Step-by-step notes on a 66-residue minibinder for a bacterial Fido domain-containing protein

The target is a Fido domain-containing protein from Bacteria.

Target sequence: MTQQTDDPTGSQKKPDSLKRQLELARFDRALEVSESMASRRVLLTTTELGRLNNILTGRNEDPWRQAPVTITLPSGASETLALMSDPLVTTREKLHHATELAESGAVIDAAVDVYAGLVLAHVFEDANRRTAVLAAHYFLHRYGVPVSGIALHEIGLGDLREEGQTELLRETIRQMAKFATRQRS

Starting binder: NLLKELRRKAFRVFLSLLKQAGNDDEEEMKKVFDKITKDIDDDDDDDDLSILLKFLKAFIKYFDKK

Predicted structure:
Amino acid sequence: MTQQTDDPTGSQKKPDSLKRQLELARFDRALEVSESMASRRVLLTTTELGRLNNILTGRNEDPWRQAPVTITLPSGASETLALMSDPLVTTREKLHHATELAESGAVIDAAVDVYAGLVLAHVFEDANRRTAVLAAHYFLHRYGVPVSGIALHEIGLGDLREEGQTELLRETIRQMAKFATRQRS
Amino acid sequence: NLLKELRRKAFRVFLSLLKQAGNDDEEEMKKVFDKITKDIDDDDDDDDLSILLKFLKAFIKYFDKK
Repeated sequence: MTQQTDDPTGSQKKPDSLKRQLELARFDRALEVSESMASRRVLLTTTELGRLNNILTGRNEDPWRQAPVTITLPSGASETLALMSDPLVTTREKLHHATELAESGAVIDAAVDVYAGLVLAHVFEDANRRTAVLAAHYFLHRYGVPVSGIALHEIGLGDLREEGQTELLRETIRQMAKFATRQRS
Repeated sequence: NLLKELRRKAFRVFLSLLKQAGNDDEEEMKKVFDKITKDIDDDDDDDDLSILLKFLKAFIKYFDKK
């Protein structure tokens, strides 16, 4: 018997579940890199963020967006994002602002602002939201706010342009941090 | 449906936070999660994040009592 026919190796598994498993494995690997940087207090530069994006996508090329992109908003409407003149400058500004907030003690604000800034600017070809999660987690971890990167990934977000969504994200992260802090004591 | 998916997502967040805190008894935590989320079945037009926050607040309240 040299060939198996349609034997299921995992009942009910579909091609989408295999892609999801690969995506989760890439996220876990990128998260490990991000956590190591934060623990060693290595600065999160545009270069390092681009590296994290490449780990997330499994690509070995320039991660920065080079063309207009059409996104689908939660309402179902489409929006075309024009090519920005310098995604690296934009990204550096977002990372710098988050660093200023975190150094001043506003760590949760830093995480929320860098997340929202990266998602809305859409500076990468792909994995913009997952990369924004890693950036937010980097600031939380580096500055001693114990929030799981897996939990941040799971909370998923709608359109941050809608009224109240950023404040709701901030409150959600605040509650997660409060819980984790209480459990560690 | 959407509520079922949000409950599953909320449980994964819940479990991840407990594992980070060193608590890994998934079977007991599933029972606790089901108990505290039994009454979180709203029919309003809350978005996904609002519903997730309701689950988190109920969870934190439960553990503050212990």

Every structure and every outcome below was computed by a model, and none has been checked at the bench.

The first step was the replacement R12->E in helix 1 of the binder. It scored below the starting design, which stayed the current lead. R12 had formed a salt bridge with the target's E154, although the target's R20, also positive, lay close by. With E12 the model no longer settled on a reliable binding arrangement. The likely reason is charge: a glutamate here would face the target's E154, another negative side chain, and the attraction would turn into repulsion.

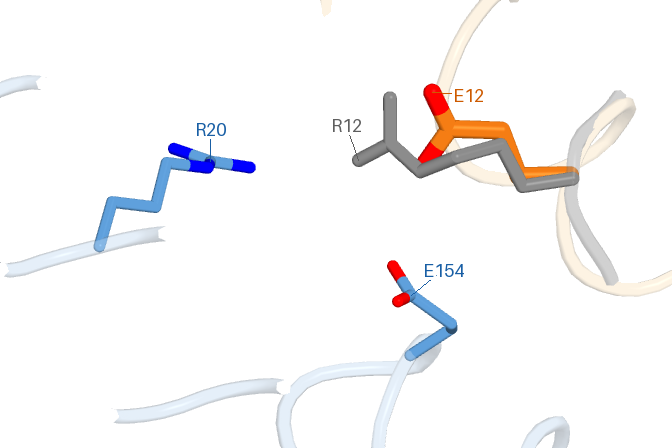
The binder replacement R12->E, with the old side chain in gray, the new one in orange, and target residues R20 and E154 in blue. Each close-up shows one of several predicted models, with close polar atoms joined by dashes; the text goes by what most predictions agree on, which may be fewer bonds.

Next came S16->V, also in helix 1. This replacement scored above the starting design and became the current lead. S16 had hydrogen-bonded to the target's S148 and rested against I150. V16 gave up that hydrogen bond but touched both I150 and A151, while the binder's Q20 now hydrogen-bonded to S148. Valine probably suits the spot because its nonpolar side chain matches the nonpolar I150 and A151 better than a hydroxyl does.

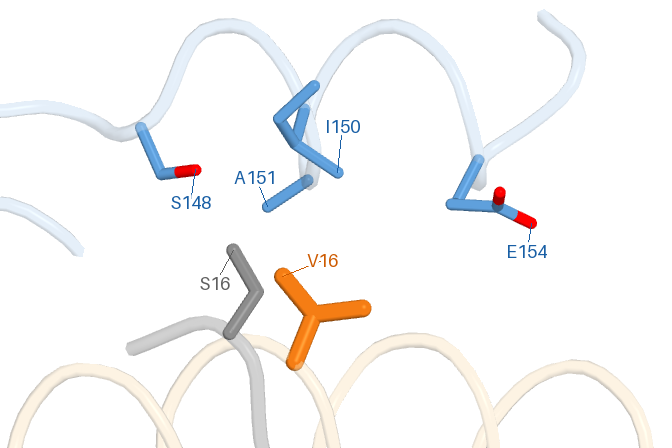
The binder replacement S16->V beside target residues S148, I150, A151 and E154.

The following step combined K9->S + L18->V in helix 1 with K54->E in helix 3. Together they scored below the current lead and were not kept. K9 had used its side chain to hydrogen-bond to the backbone of the target's I155; S9 made only a slight contact with E154. L18 had grazed F179, and V18 had no lasting contact with the target. Position 54 touched nothing on the target before or after. The shorter side chains at 9 and 18 may simply have reached less of the surface, but the step cannot say which replacement mattered.

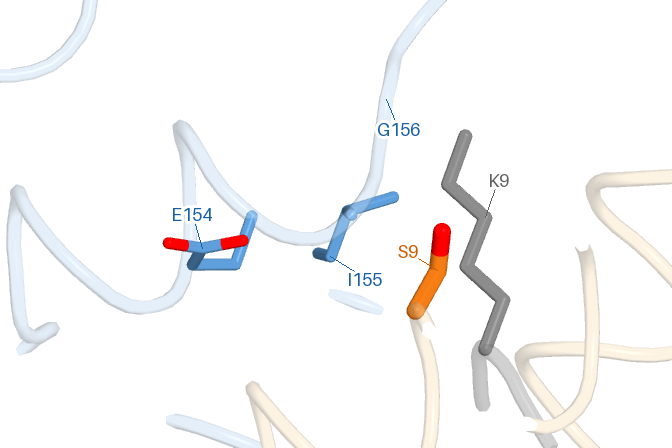
The binder replacement K9->S beside target residues E154, I155 and G156.

L49->D, near the start of helix 3, was tried alone. It was strongly disfavored by the calculation, falling far below the current lead, which was retained. L49 had lain against the target's L157 and Q165. With D49, no dependable placement of the binder emerged. A plausible reason is polarity: aspartate brings a negative charge to a place where leucine had a nonpolar partner in L157.

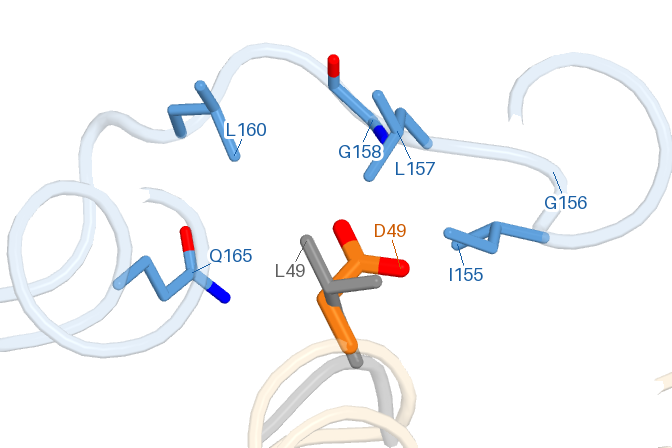
The binder replacement L49->D, laid onto the earlier design's pose, near target residues I155, G156, L157, G158, L160 and Q165.

At L56, farther along helix 3, the replacement was L56->F. It scored below the current lead and was set aside. L56 had made only light contact with the target's I155 and T172, whereas F56 pressed against T172 and M176. On paper that is more contact, so the contacts do not explain the lower score. The larger ring was disfavored here for reasons the model leaves unclear.

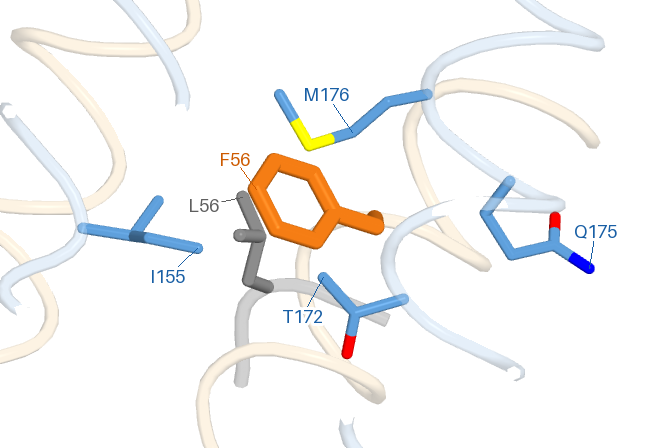
The binder replacement L56->F beside target residues I155, T172, Q175 and M176.

Three replacements then went in together: L17->T + Q20->E in helix 1 and K57->F in helix 3. The set was favored by the calculation, scored above the current lead and took its place. T17 kept contact with the target's F179 and gained A180, but gave up A151 and M176. E20 kept the hydrogen bond to S148, and its own backbone now bonded to R184. F57 sat against Q175, where K57 had only brushed L168, E171 and Q175. Elsewhere, the binder's K9 exchanged its bond to the I155 backbone for a salt bridge with E154. One possible contribution is the broad, flat ring of F57, which offers more surface for contact, but the gain belongs to the set and cannot be assigned to any one member.

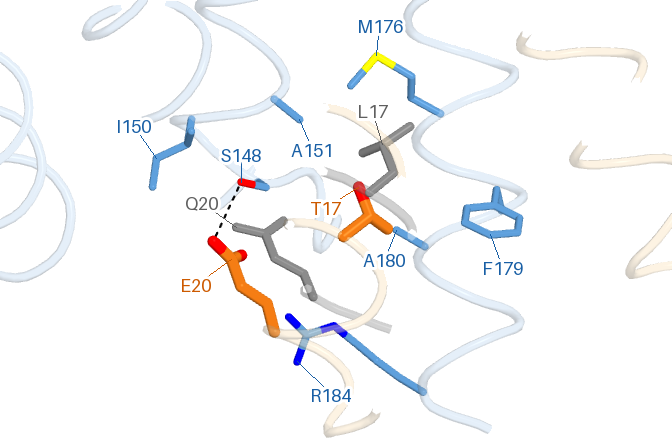
The binder replacements L17->T and Q20->E beside target residues S148, I150, A151, M176, F179, A180 and R184.

L53->T, in helix 3, followed as a single replacement. It scored above the current lead and was carried forward. L53 had touched the target's T172; T53 touched L168 instead. Around it, the binder's L49 and L52 both gained contact with L157, and A21 gained contact with R184. Threonine is smaller than leucine, which may have let its neighbors settle closer to the target, though this is only an inference.

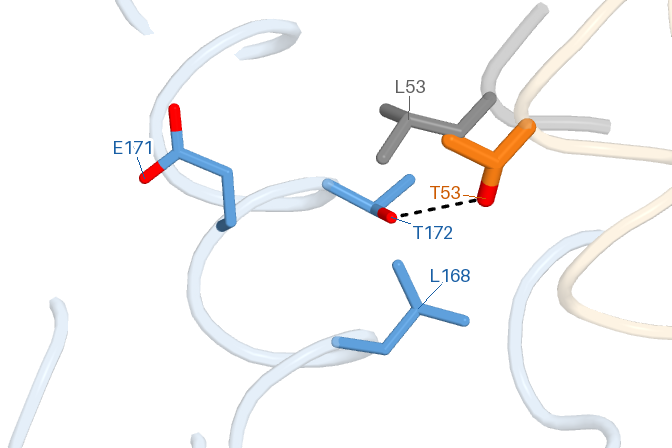
The binder replacement L53->T beside target residues L168, E171 and T172.

I60->V, toward the end of helix 3, was a small trim of one nonpolar side chain to another. It scored below the current lead, which did not change. I60 had filled space against the target's Q175 and F179, and V60 kept only F179. The binder's D64 gained a salt bridge with K178, yet the score still fell. Valine is one carbon shorter, and that lost reach is the likeliest cause.

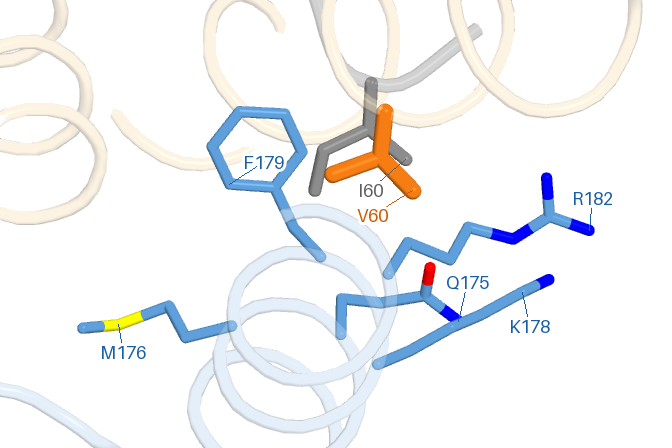
The binder replacement I60->V beside target residues Q175, M176, K178, F179 and R182.

Another combined step put K9->L + R12->N in helix 1 alongside D64->T in helix 3. It fell far below the current lead and was dropped. Before the step, K9 and R12 each held a salt bridge with the target's E154, and D64 held one with R182. All three replacements are uncharged, so none could keep its salt bridge, and the model found no trustworthy pose. Loss of charge pairing fits the result, but the three positions cannot be separated here.

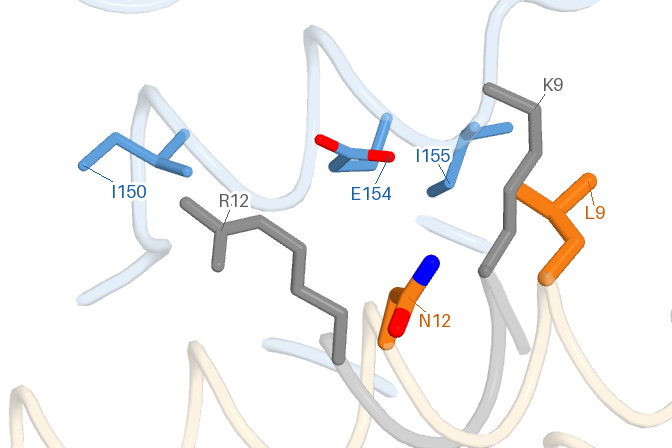
The binder replacements K9->L and R12->N beside target residues I150, E154 and I155.

K9->N then tested position 9 by itself. It was heavily disfavored, scoring far below the current lead, so K9 stayed. The salt bridge with the target's E154 disappeared, and N9 made only passing contact with that residue. The backbone bond from E20 to R184 was lost too, as were the contacts of the binder's L49 and L52 with L157. Asparagine is polar but carries no charge, so it probably could not replace lysine's attraction to E154.

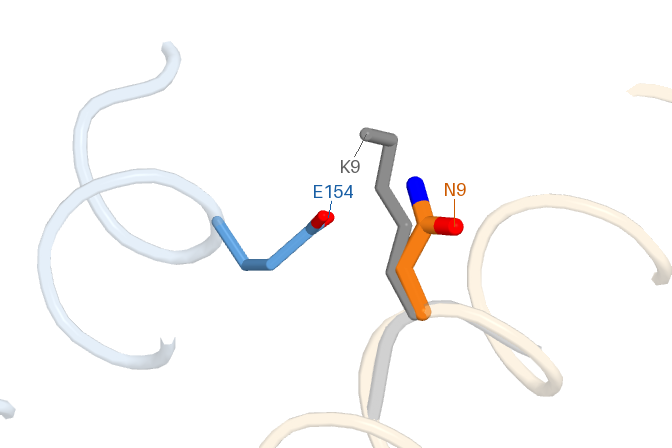
The binder replacement K9->N beside target residue E154.

In helix 1, A21->P was next. It scored far below the current lead and was rejected. A21 had touched the target's Q183 and R184; with P21 the model gave no binding pose it could stand behind. Proline fits poorly within a helix, so the damage was probably to the shape of the binder's helix 1 more than to the small contact itself.

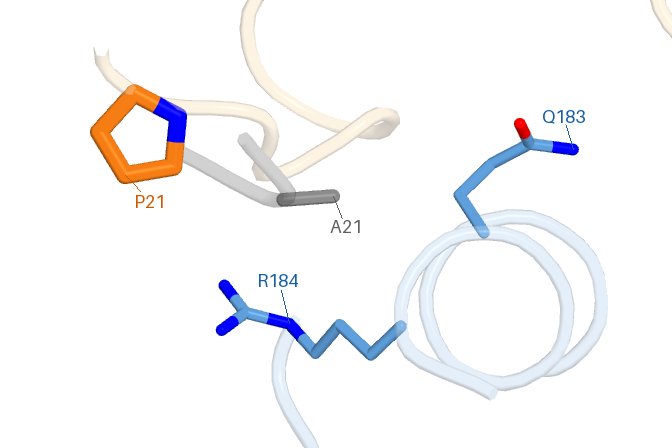
The binder replacement A21->P, laid onto the earlier design's pose, near target residues Q183 and R184.

L52->V, in helix 3, removed a single carbon from a nonpolar side chain. It scored far below the current lead and was not adopted. L52 had nestled against the target's I155 and L157, and V52 only skimmed both. The binder's K9 picked up extra contact with E154, which did not make up the difference. Valine has the right polarity, so its shorter reach is the probable weakness.

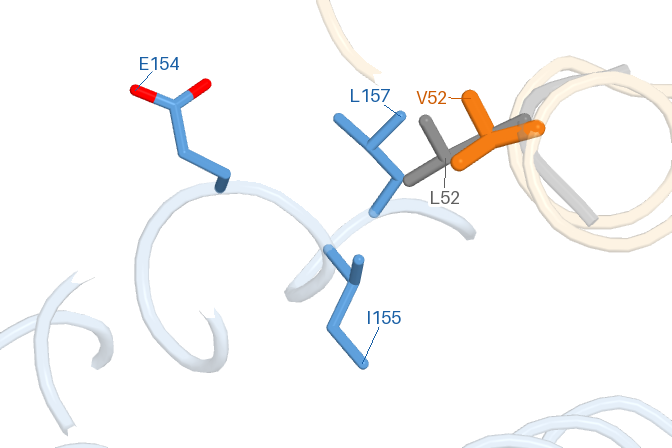
The binder replacement L52->V beside target residues E154, I155 and L157.

Position 56 was revisited with L56->K. It landed far below the current lead, and L56 remained. K56 gained contacts with the target's I155 and L168, and its side chain hydrogen-bonded to the backbone of G156, but the whole predicted pose shifted. In the new pose the binder lost K9's salt bridge with E154, V13's contact with M176 and F14's contact with F179. A likely reason is that a charged lysine fits poorly beside nonpolar I155 and L168, and its local gains came with losses elsewhere.

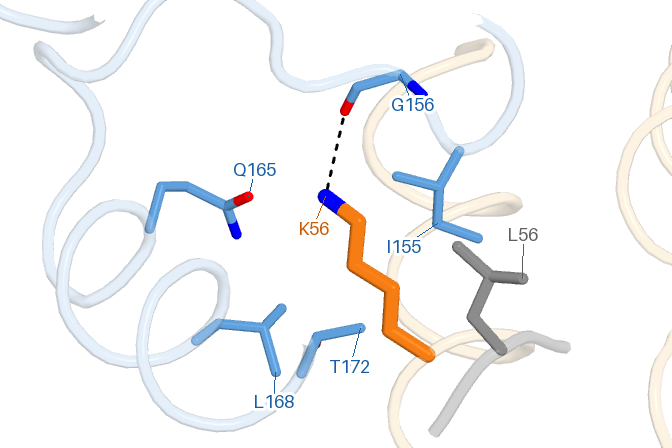
The binder replacement L56->K, with the old binder laid onto the new pose, near target residues I155, G156, Q165, L168 and T172.

The next step joined V16->S in helix 1 with D48->F + S50->F in helix 3. The combination scored far below the current lead and was discarded. V16 had been resting on the target's I150 and A151, while D48 and S50 had made only faint contacts, with L157 and with Q165 and L168 respectively. No pose could be relied on afterward. Returning a polar serine to position 16 would weaken its nonpolar match, in keeping with the earlier S16->V step, but the two added phenylalanines may also have contributed.

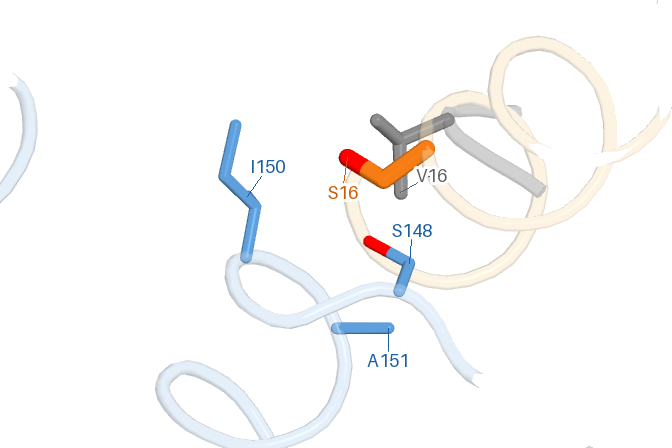
The binder replacement V16->S beside target residues S148, I150 and A151.

L52->D returned to position 52, this time with a charged side chain. It too scored far below the current lead, and L52 was kept. The contacts with the target's I155 and L157 gave way to no believable pose at all. Aspartate is both shorter than leucine and negatively charged, a poor match for two nonpolar partners.

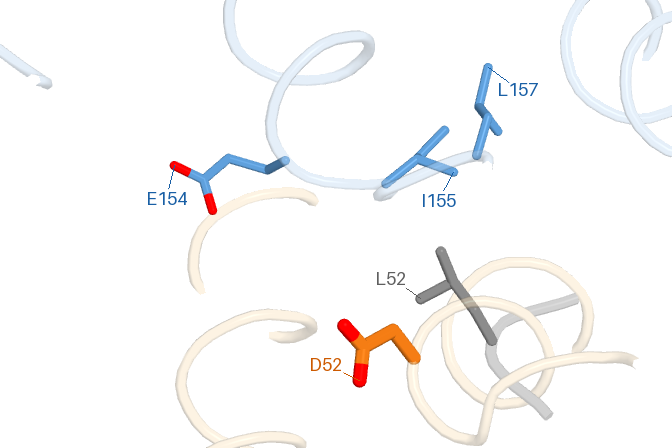
The binder replacement L52->D beside target residues E154, I155 and L157.

F11->R, in helix 1, was a change from a large aromatic side chain to a positively charged one. It scored above the current lead and replaced it. Neither F11 nor R11 had any lasting contact with the target, so the contacts do not explain the gain. Arginine is generally more at ease in water than phenylalanine, which may matter if this position is exposed.

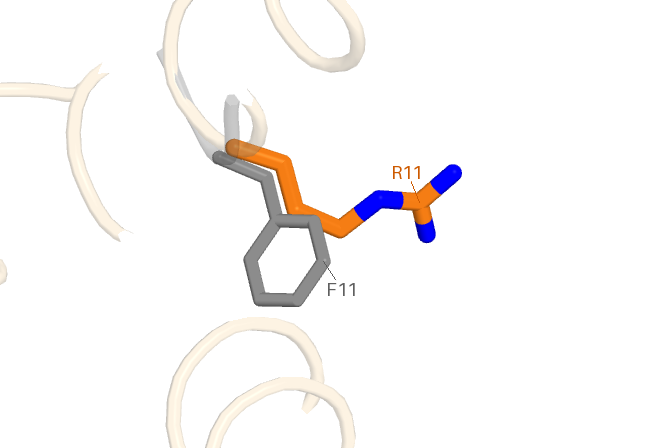
The binder replacement F11->R, with no target residue close enough to be drawn.

I60->T brought a polar side chain to position 60. It scored below the current lead and was not kept. I60's contacts with the target's Q175 and F179 were replaced by one with K178. The binder's L56 gained Q175 and M176, but K9 lost its salt bridge with E154, and V13 and T17 lost contact with M176. Threonine is smaller and more polar than isoleucine, so it probably filled this partly nonpolar site less well.

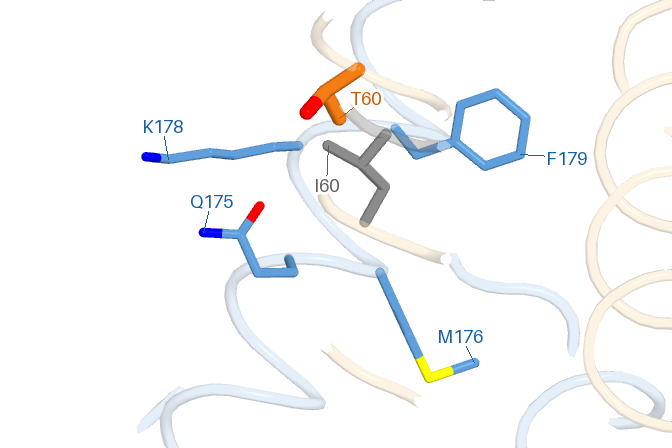
The binder replacement I60->T beside target residues Q175, M176, K178 and F179.

The best design overall was therefore the lead set by F11->R, which also carries S16->V, L17->T, Q20->E, L53->T and K57->F. It scored far above the starting design, and the model was confident in its interface.

Final binder: NLLKELRRKARRVFLVTLKEAGNDDEEEMKKVFDKITKDIDDDDDDDDLSILTKFLFAFIKYFDKK

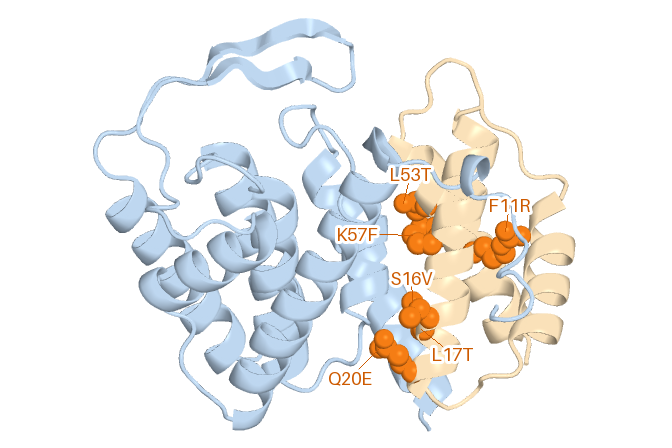
The whole final complex, with the target in pale blue, the binder in pale orange, and the side chains that differ from the start as orange spheres.

For this target, the predictions favor a binder that pairs positive charge with E154 and lays nonpolar side chains along the neighboring surface. At position 9, lysine was preferred: asparagine alone cost a great deal, and serine and leucine also fared poorly in combined steps. At position 12, arginine was favored over glutamate. D64 is predicted to pair with the target's R182, but its replacement was tried only in company.

Position 52 calls for leucine, since both a shorter nonpolar side chain and a charged one were strongly disfavored. Position 49 should stay nonpolar and avoid aspartate. Position 60 favors isoleucine over valine or threonine, and position 56 favors leucine over lysine or phenylalanine, though the phenylalanine result remains unexplained. Valine suits position 16, facing I150 and A151.

More contact is not always better, and nonpolar is not always best: threonine beat leucine at position 53. Threonine at 17, glutamate at 20 and phenylalanine at 57 were favored as a group, so their separate worth is unknown. Arginine at 11 helped without touching the target. Above all, the predictions advise against proline at position 21, loss of the charge pairing with E154, and charged side chains at positions 49, 52 and 56.